Mutating a minibinder against an FHA domain protein

The target was an FHA domain protein from Streptosporangiales, possibly one domain of a longer chain: MNEVGRGGARWRAIVGADPAYYQYMVDQGMLDPERIVFPVGLRRRGVPLEGERVRVGRGNRARGLVPEIDLGGTGGDPAVSQIHAVLLARPGGTWVLIDPGSTNGTTINGTADPIGRDVAVPLNDGDRIYLGAWTVIILQKGWSR

The starting design was a helical minibinder of 86 residues: MEEPPTPEERRYYRREMRFKRRAMRRLRRRIRRQGGNARKARLRLKAIKKVERLYRKGGINGVLEYEAKMEGMPSVEAYRRFLREQ

Predicted structure:
């Protein structure tokens, strides 16, 4: 019973926690598993990609910085920067990923090396962005409702 | 009796495993090119292989058991209930 979109690309980000990525971060020595524990009961959530810019990060509520994909607060990822990554809309309805200088880096699709700072990385349906201690963001194109 | 995977679960985990297998192939290729300088790639491959192996051995239920443990759930049944309530 899904409604088909107008033929233009509608995108959303599915935000969750990935155990394999967490284990990789621990094994790399990037985090102490006794201090940063894999989240218990973290609900996956879908965030529609709207507008021209979607910021991803822990934010800073005291300074009024609330990213569109908010990874802060209760159940948040403590290894995510205040603004860790930015998704920018491109002409033609596609999106690019930019890491503006996160502390711990951003990887895409299970690669070993982080993406370059300020390098625009085109996104495709099904791409997986990994950041922080355990956060995965899965891109969906053509999502309806 | 143990609950069988739903059609939605089957679609999700099949897609997850296809993604993981593609990533493993890319990481193996990277390791071949870099040899001893491929520490990060070997660690990433190790973590991904663990989950893919659980799937090969126990199917979706094998992965659900692992995920339930990581999520701190008392059982796979409790974990499935949690996922359905999202």
């Amino acid at each position: 019973m899904n409604e088909v979109g107008r033929g233009g690309a509608r995108w959303r980000a599915i935000v969750g926690a990935d155990p394999a990525y967490y284990q990789y971060m621990v094994d790399q020595g990037m985090l102490d598993p006794e201090r940063i524990v894999f989240p218990v009961g973290l609900r996956r959530r879908g965030v529609p990609l709207e507008g021209e810019r979607v910021r991803v990060g822990r934010g800073n509520r005291a300074r009024g910085l609330v990213p569109e994909i908010d990874l802060g607060g209760t159940g948040g990822d403590p290894a995510v920067s205040q603004i860790h990554a930015v998704l920018l809309a491109r002409p033609g309805g596609t999106w690019v990923l930019i890491d503006p200088g996160s502390t711990n880096g951003t990887t895409i699709n299970g690669t070993a090396d982080p993406i370059g700072r300020d390098v625009a990385v085109p996104l495709n349906d099904g791409d997986r962005i990994y950041l922080g201690a355990w956060t995965v963001i899965i891109l969906q194109k053509g999502w309806s409702r | 009796m143990e609950e069988p995977p739903t059609p939605e679960e089957r679609r999700y985990y099949r897609r997850e495993m296809r993604f993981k297998r593609r990533a493993m192939r890319r990481l193996r290729r990277r390791i071949r090119r870099q040899g001893g300088n491929a520490r990060k790639a070997r660690l990433r491959l190790k973590a991904i292989k663990k989950v893919e192996r659980l799937y090969r051995k126990g199917g979706i239920n094998g992965v659900l058991e692992y995920e339930a443990k990581m999520e701190g759930m008392p059982s796979v049944e409790a974990y499935r209930r949690f996922l359905r309530e999202q």

The site spanned a helical patch of the target from Pro19 to Gln28, a loop from Phe38 to Arg44, another loop from Thr107 to Asp113, and a strand bearing Arg128 and Tyr130. The binder's first helix lay by the strand and the Asp113 loop, its second faced the helical patch, and its third and fourth reached toward the Phe38 loop. All structures and binding effects here were computed, not measured. Each round mutated the current lead, meaning the best design so far.

Round 1 changed Val51 to Lys in the binder's second helix, where valine grazed the target's Ala20. By the model, the variant was far less likely to bind. It had no reliable pose, perhaps because a long, charged side chain fitted poorly beside that nonpolar spot.

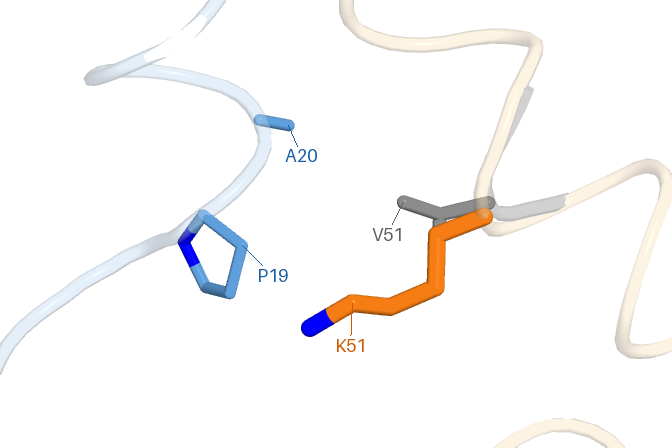
Val51 to Lys, overlaid on the lead's pose, with the old side chain gray, the new one orange, and target Pro19 and Ala20 blue. In every panel, a dashed line is a polar contact in that particular model; the description keeps to bonds found in a majority of the models.

Round 2 changed Lys40 to Tyr in the same helix, where lysine rested against target Gln28. Predicted binding became much less likely, and the complex could not be placed with confidence. The lysine's modest contact did not explain so large an effect.

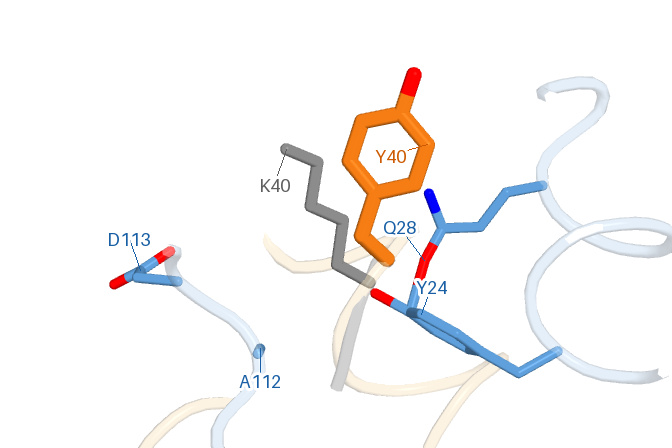
Lys40 to Tyr, with target Tyr24 and Gln28.

Round 3 changed the binder's Arg44 to Ser, also in the second helix. The arginine lay against target Tyr24 and Gly110 and hydrogen-bonded to Thr107 and the Thr111 backbone. The model judged this design far less likely to bind and gave no dependable pose. Serine was probably too short to bridge the target's helix and loop.

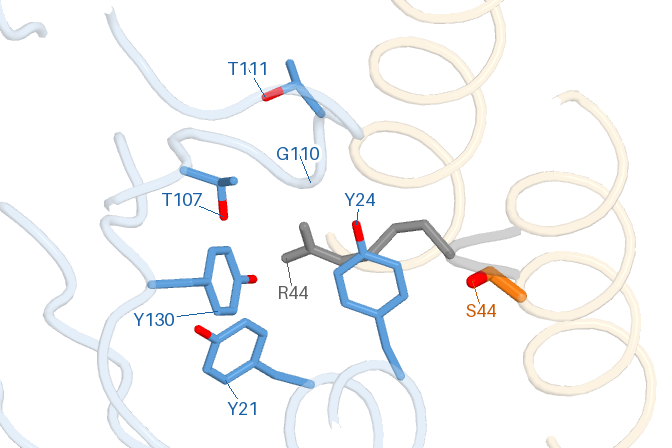
Arg44 to Ser, overlaid on the lead's pose, with target Tyr24, Thr107, Gly110 and Thr111.

Round 4 tried binder Arg44 to Asn, offering an amide to the same partners. Binding was again far less likely by the model, with no trustworthy arrangement. Asparagine can form hydrogen bonds, but presumably lacked arginine's reach and packing surface.

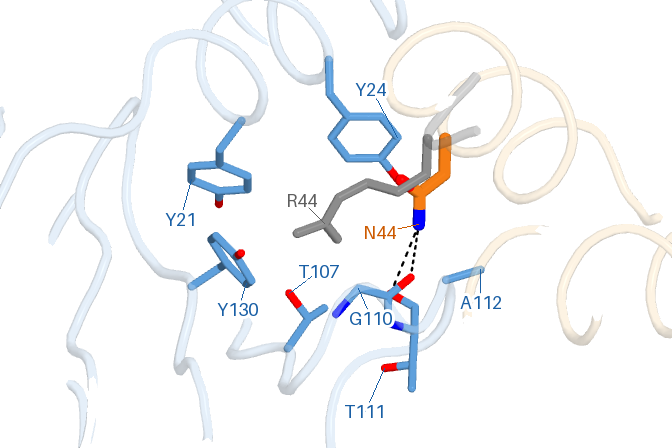
Arg44 to Asn, with target Tyr24, Thr107, Gly110 and Thr111.

Round 5 changed Ala47 to Gln, where the binder's second helix met target Ala20 and Tyr24. The computed likelihood of binding fell sharply. No clear pose emerged, and a plausible reason was that the closely packed helices left little room beyond a methyl group.

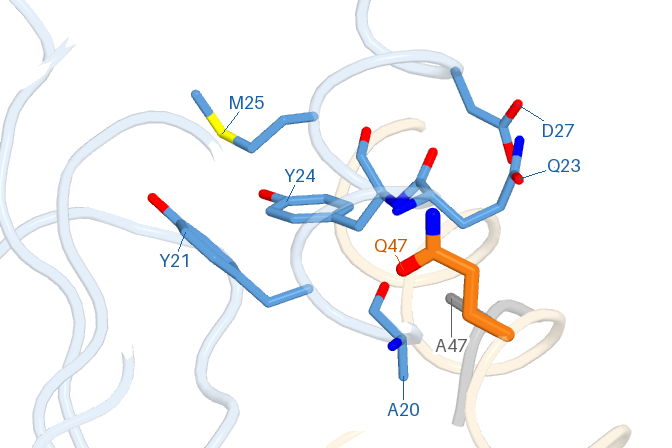
Ala47 to Gln, overlaid on the lead's pose, with target Ala20 and Tyr24.

Round 6 changed binder Lys40 to Trp, replacing the contact with target Gln28 by a broad ring. This variant was far less likely to bind, according to the model, and its position was uncertain. As with tyrosine, either added bulk or lost charge could have mattered.

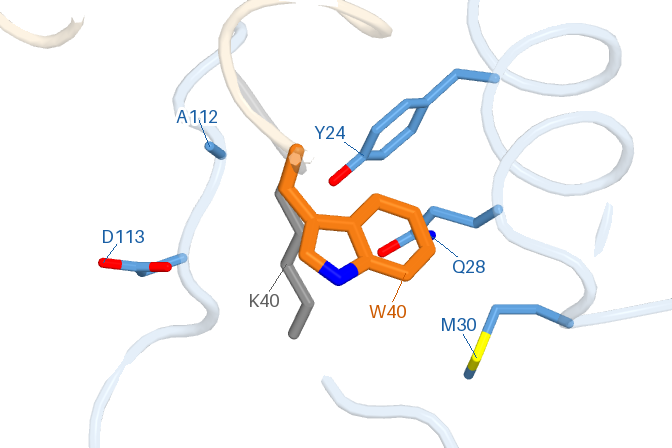
Lys40 to Trp, overlaid on the lead's pose, with target Tyr24, Gln28 and Met30.

Round 7 changed Arg30 to Glu in the binder's first helix, reversing a charge that formed a salt bridge with target Asp113. The model found the design more likely to bind, and it became the current lead. Glu30 lay against target Thr111 and Asp113 and hydrogen-bonded to the Ala112 backbone, while binder Arg26 and Leu27 gained packing on that loop. A closer fit apparently outweighed having like charges near each other.

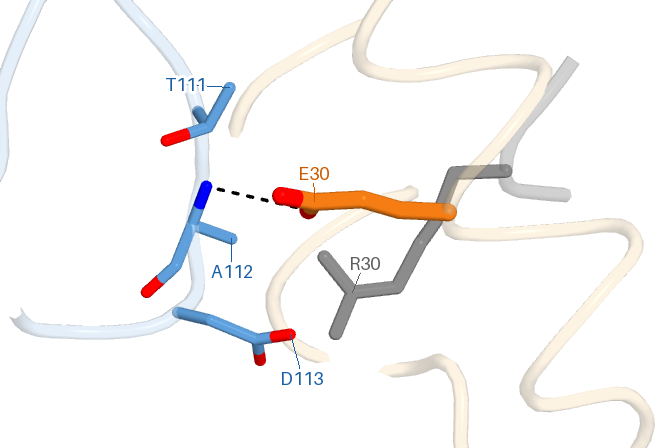
Arg30 to Glu, with target Thr111, Ala112 and Asp113.

Round 8 changed binder Lys40 to Val, putting a small branched residue where lysine met target Gln28. Modelled binding was much less likely, with no credible pose. Since valine fared like the aromatics, bulk alone seemed a poor explanation, and lysine's charge or flexible reach may have been needed.

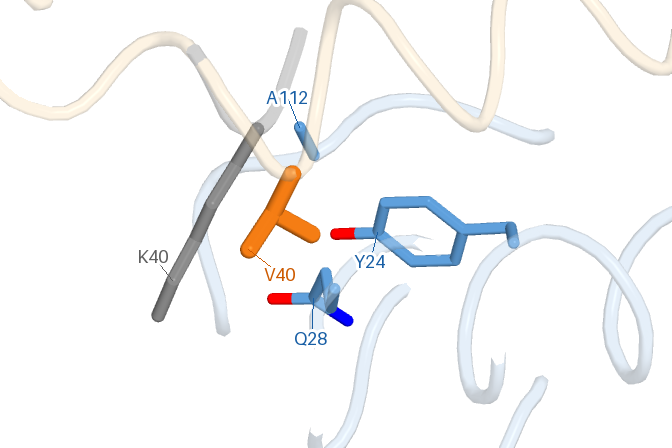
Lys40 to Val, overlaid on the lead's pose, with target Tyr24 and Gln28.

Round 9 changed Arg26 to Lys in the binder's first helix. The arginine hydrogen-bonded to the backbone of target Asn109 and touched Thr111. By the model, the variant was less likely to bind. Lysine kept only the Thr111 contact, and binder Glu30 lost its packing on target Thr111 and its bond to Ala112. The cost may have come from unsettling that neighbor.

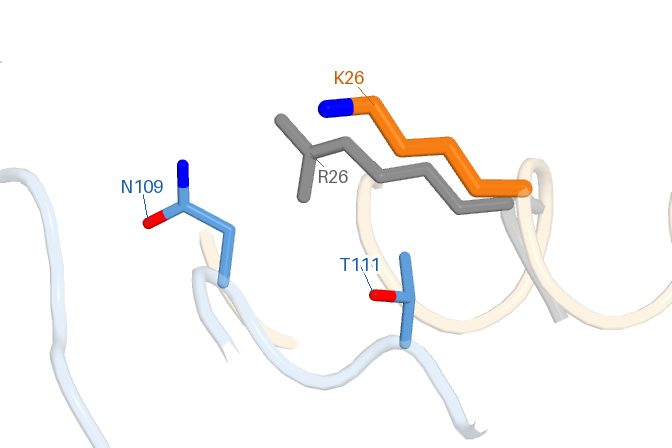
Arg26 to Lys, with target Asn109 and Thr111.

Round 10 changed Glu71 to Tyr in the binder's third helix, where glutamate hydrogen-bonded to the backbone of target Gly41. Binding became more likely in the model, so Tyr71 joined Glu30 in the current lead. The tyrosine bonded to the backbone of target Ala17 and nestled against Pro19 and Phe38, and binder Leu27 gained contact with target Gly110. A ring with a polar tip probably suited this nonpolar patch edged by exposed backbone.

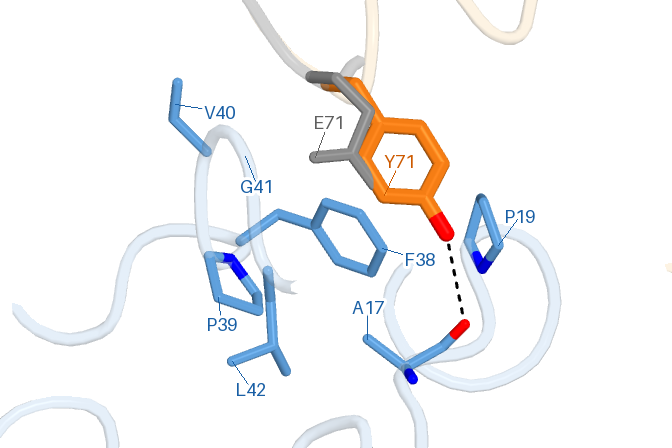
Glu71 to Tyr, with target Ala17, Pro19, Phe38 and Gly41.

Round 11 changed Phe82 to Thr in the binder's fourth helix, removing a ring that leaned on target Gly41 and Arg43. The result was predicted more likely to bind and was carried forward with both earlier mutations. Thr82 met target Leu42, as did binder Tyr71 and Tyr79, and Tyr71 also reached Gly41. The smaller residue may have let the binder close around Leu42, compensating for a lost salt bridge between binder Glu85 and target Arg43.

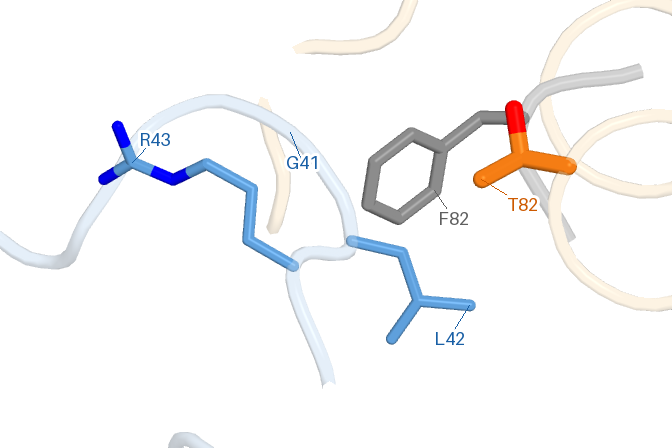
Phe82 to Thr, with target Gly41, Leu42 and Arg43.

Round 12 changed binder Arg26 to Met, removing the charged group bonded to the backbone of target Asn109. The model rated it about as likely to bind, and the current lead stayed. Methionine lay against target Asn109 and Thr111, while binder Glu30 lost a bond to the backbone of target Asp113. Neither hydrogen bond appeared essential.

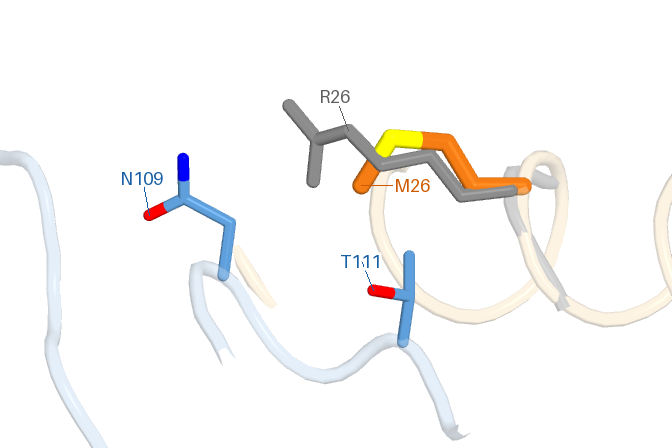
Arg26 to Met, with target Asn109 and Thr111.

Round 13 tried binder Arg26 to Val, shortening the side chain that met target Asn109 and Thr111. The predicted chance of binding hardly moved, and arginine was retained. Valine touched only Thr111, and binder Glu30 lost its packing there and its bond to the target's Asp113 backbone. Among the replacements, only lysine had broken the bond to target Ala112, which might explain its cost, although it was tested on an earlier lead.

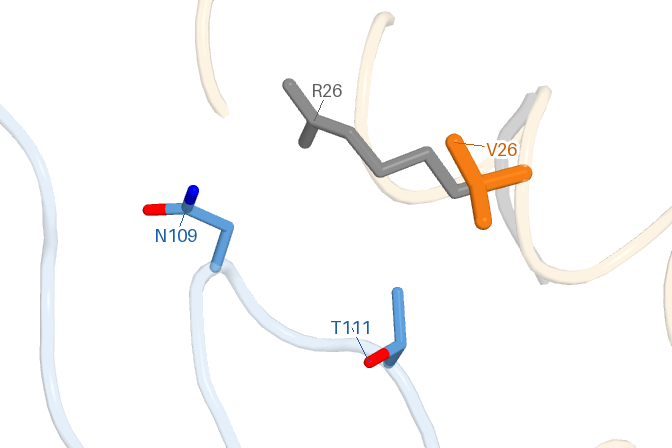
Arg26 to Val, with target Asn109 and Thr111.

Round 14 changed Arg33 to His in the binder's first helix, where arginine formed a salt bridge with target Asp113. Binding remained about equally likely by the model, and the mutation was not kept. Histidine made no consistent target contact, suggesting that the bridge contributed little.

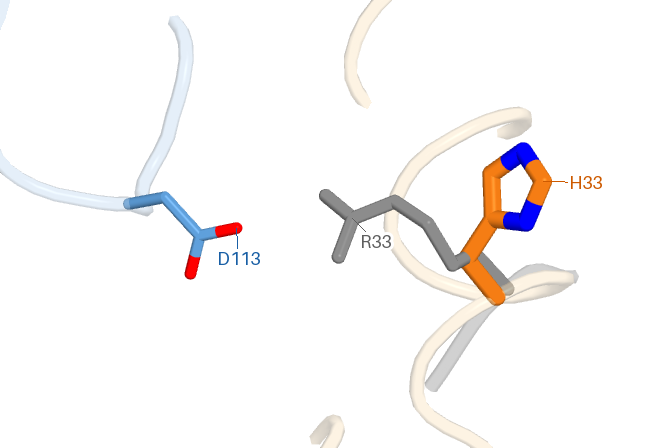
Arg33 to His, with target Asp113.

Round 15 changed Glu16 to Lys in the same helix, reversing a charge paired with target Arg128. The model made this variant far less likely to bind and could not place it reliably. Turning a salt bridge into repulsion was the likely cause.

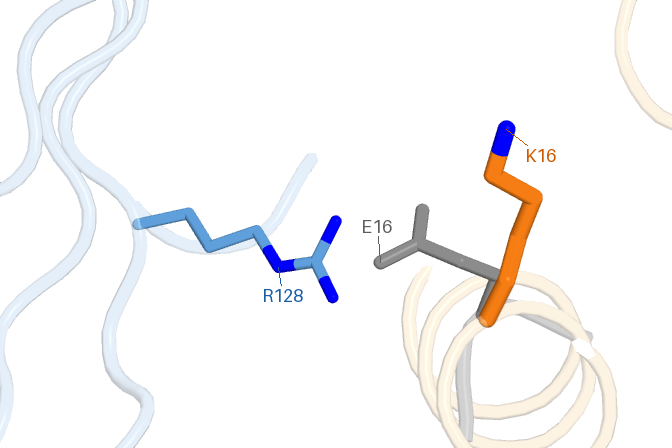
Glu16 to Lys, overlaid on the lead's pose, with target Arg128.

Round 16 changed binder Arg44 to Leu. The arginine now touched target Tyr21, Tyr24 and Gly110 and still bonded to Thr107 and Thr111. The design was less likely to bind, by the model. Leucine contacted target Tyr24, Gly110 and Ala112 without hydrogen bonds, and binder Leu27 and Glu30 lost packing on the adjoining loop. Nonpolar bulk seemed to replace part of arginine's role, though the steeper losses with serine and asparagine came on a different lead.

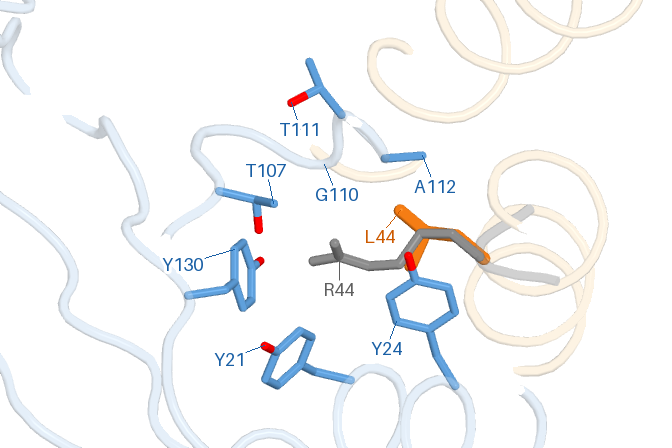
Arg44 to Leu, with target Tyr21, Tyr24, Thr107, Gly110, Thr111 and Ala112.

Round 17 changed Met73 to Tyr in a binder loop touching target Gly41. The computed likelihood of binding was essentially unchanged, so the current lead stood. Tyrosine kept that contact and added packing and a backbone hydrogen bond at target Leu42, while binder Gln86 lost touch with the target's Arg44. The gains and loss may have cancelled.

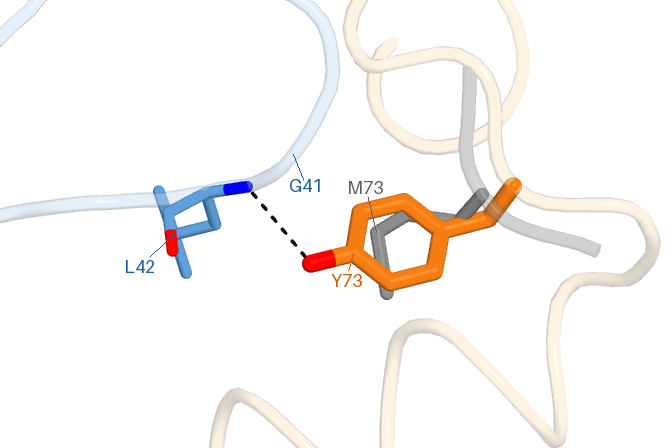
Met73 to Tyr, with target Gly41 and Leu42.

The best design combined Arg30 to Glu, Glu71 to Tyr and Phe82 to Thr. It had a confidently predicted interface and, by the model, was far more likely to bind than the start.

Its sequence was: MEEPPTPEERRYYRREMRFKRRAMRRLRREIRRQGGNARKARLRLKAIKKVERLYRKGGINGVLEYEAKMYGMPSVEAYRRTLREQ

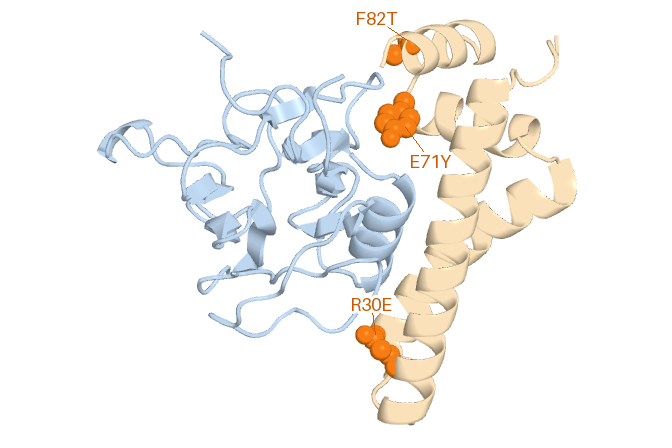
The final complex, with the target pale blue, the binder pale orange, and side chains differing from the start as orange spheres.

The predictions favored a binder that kept Glu16 opposite target Arg128, along with a second helix carrying Lys40, a long hydrogen-bonding Arg44, a small Ala47 and a nonpolar Val51. They also favored Glu30 against the backbone of the target's Asp113 loop, Tyr71 on target Pro19 and Phe38, and a compact Thr82 beside target Leu42. Binder position 26 tolerated methionine or valine, 33 histidine and 73 tyrosine. The changes to avoid, by the model, were lysine at binder positions 16, 26 or 51, extra bulk at 47, aromatics or valine at 40, and shorter side chains at 44.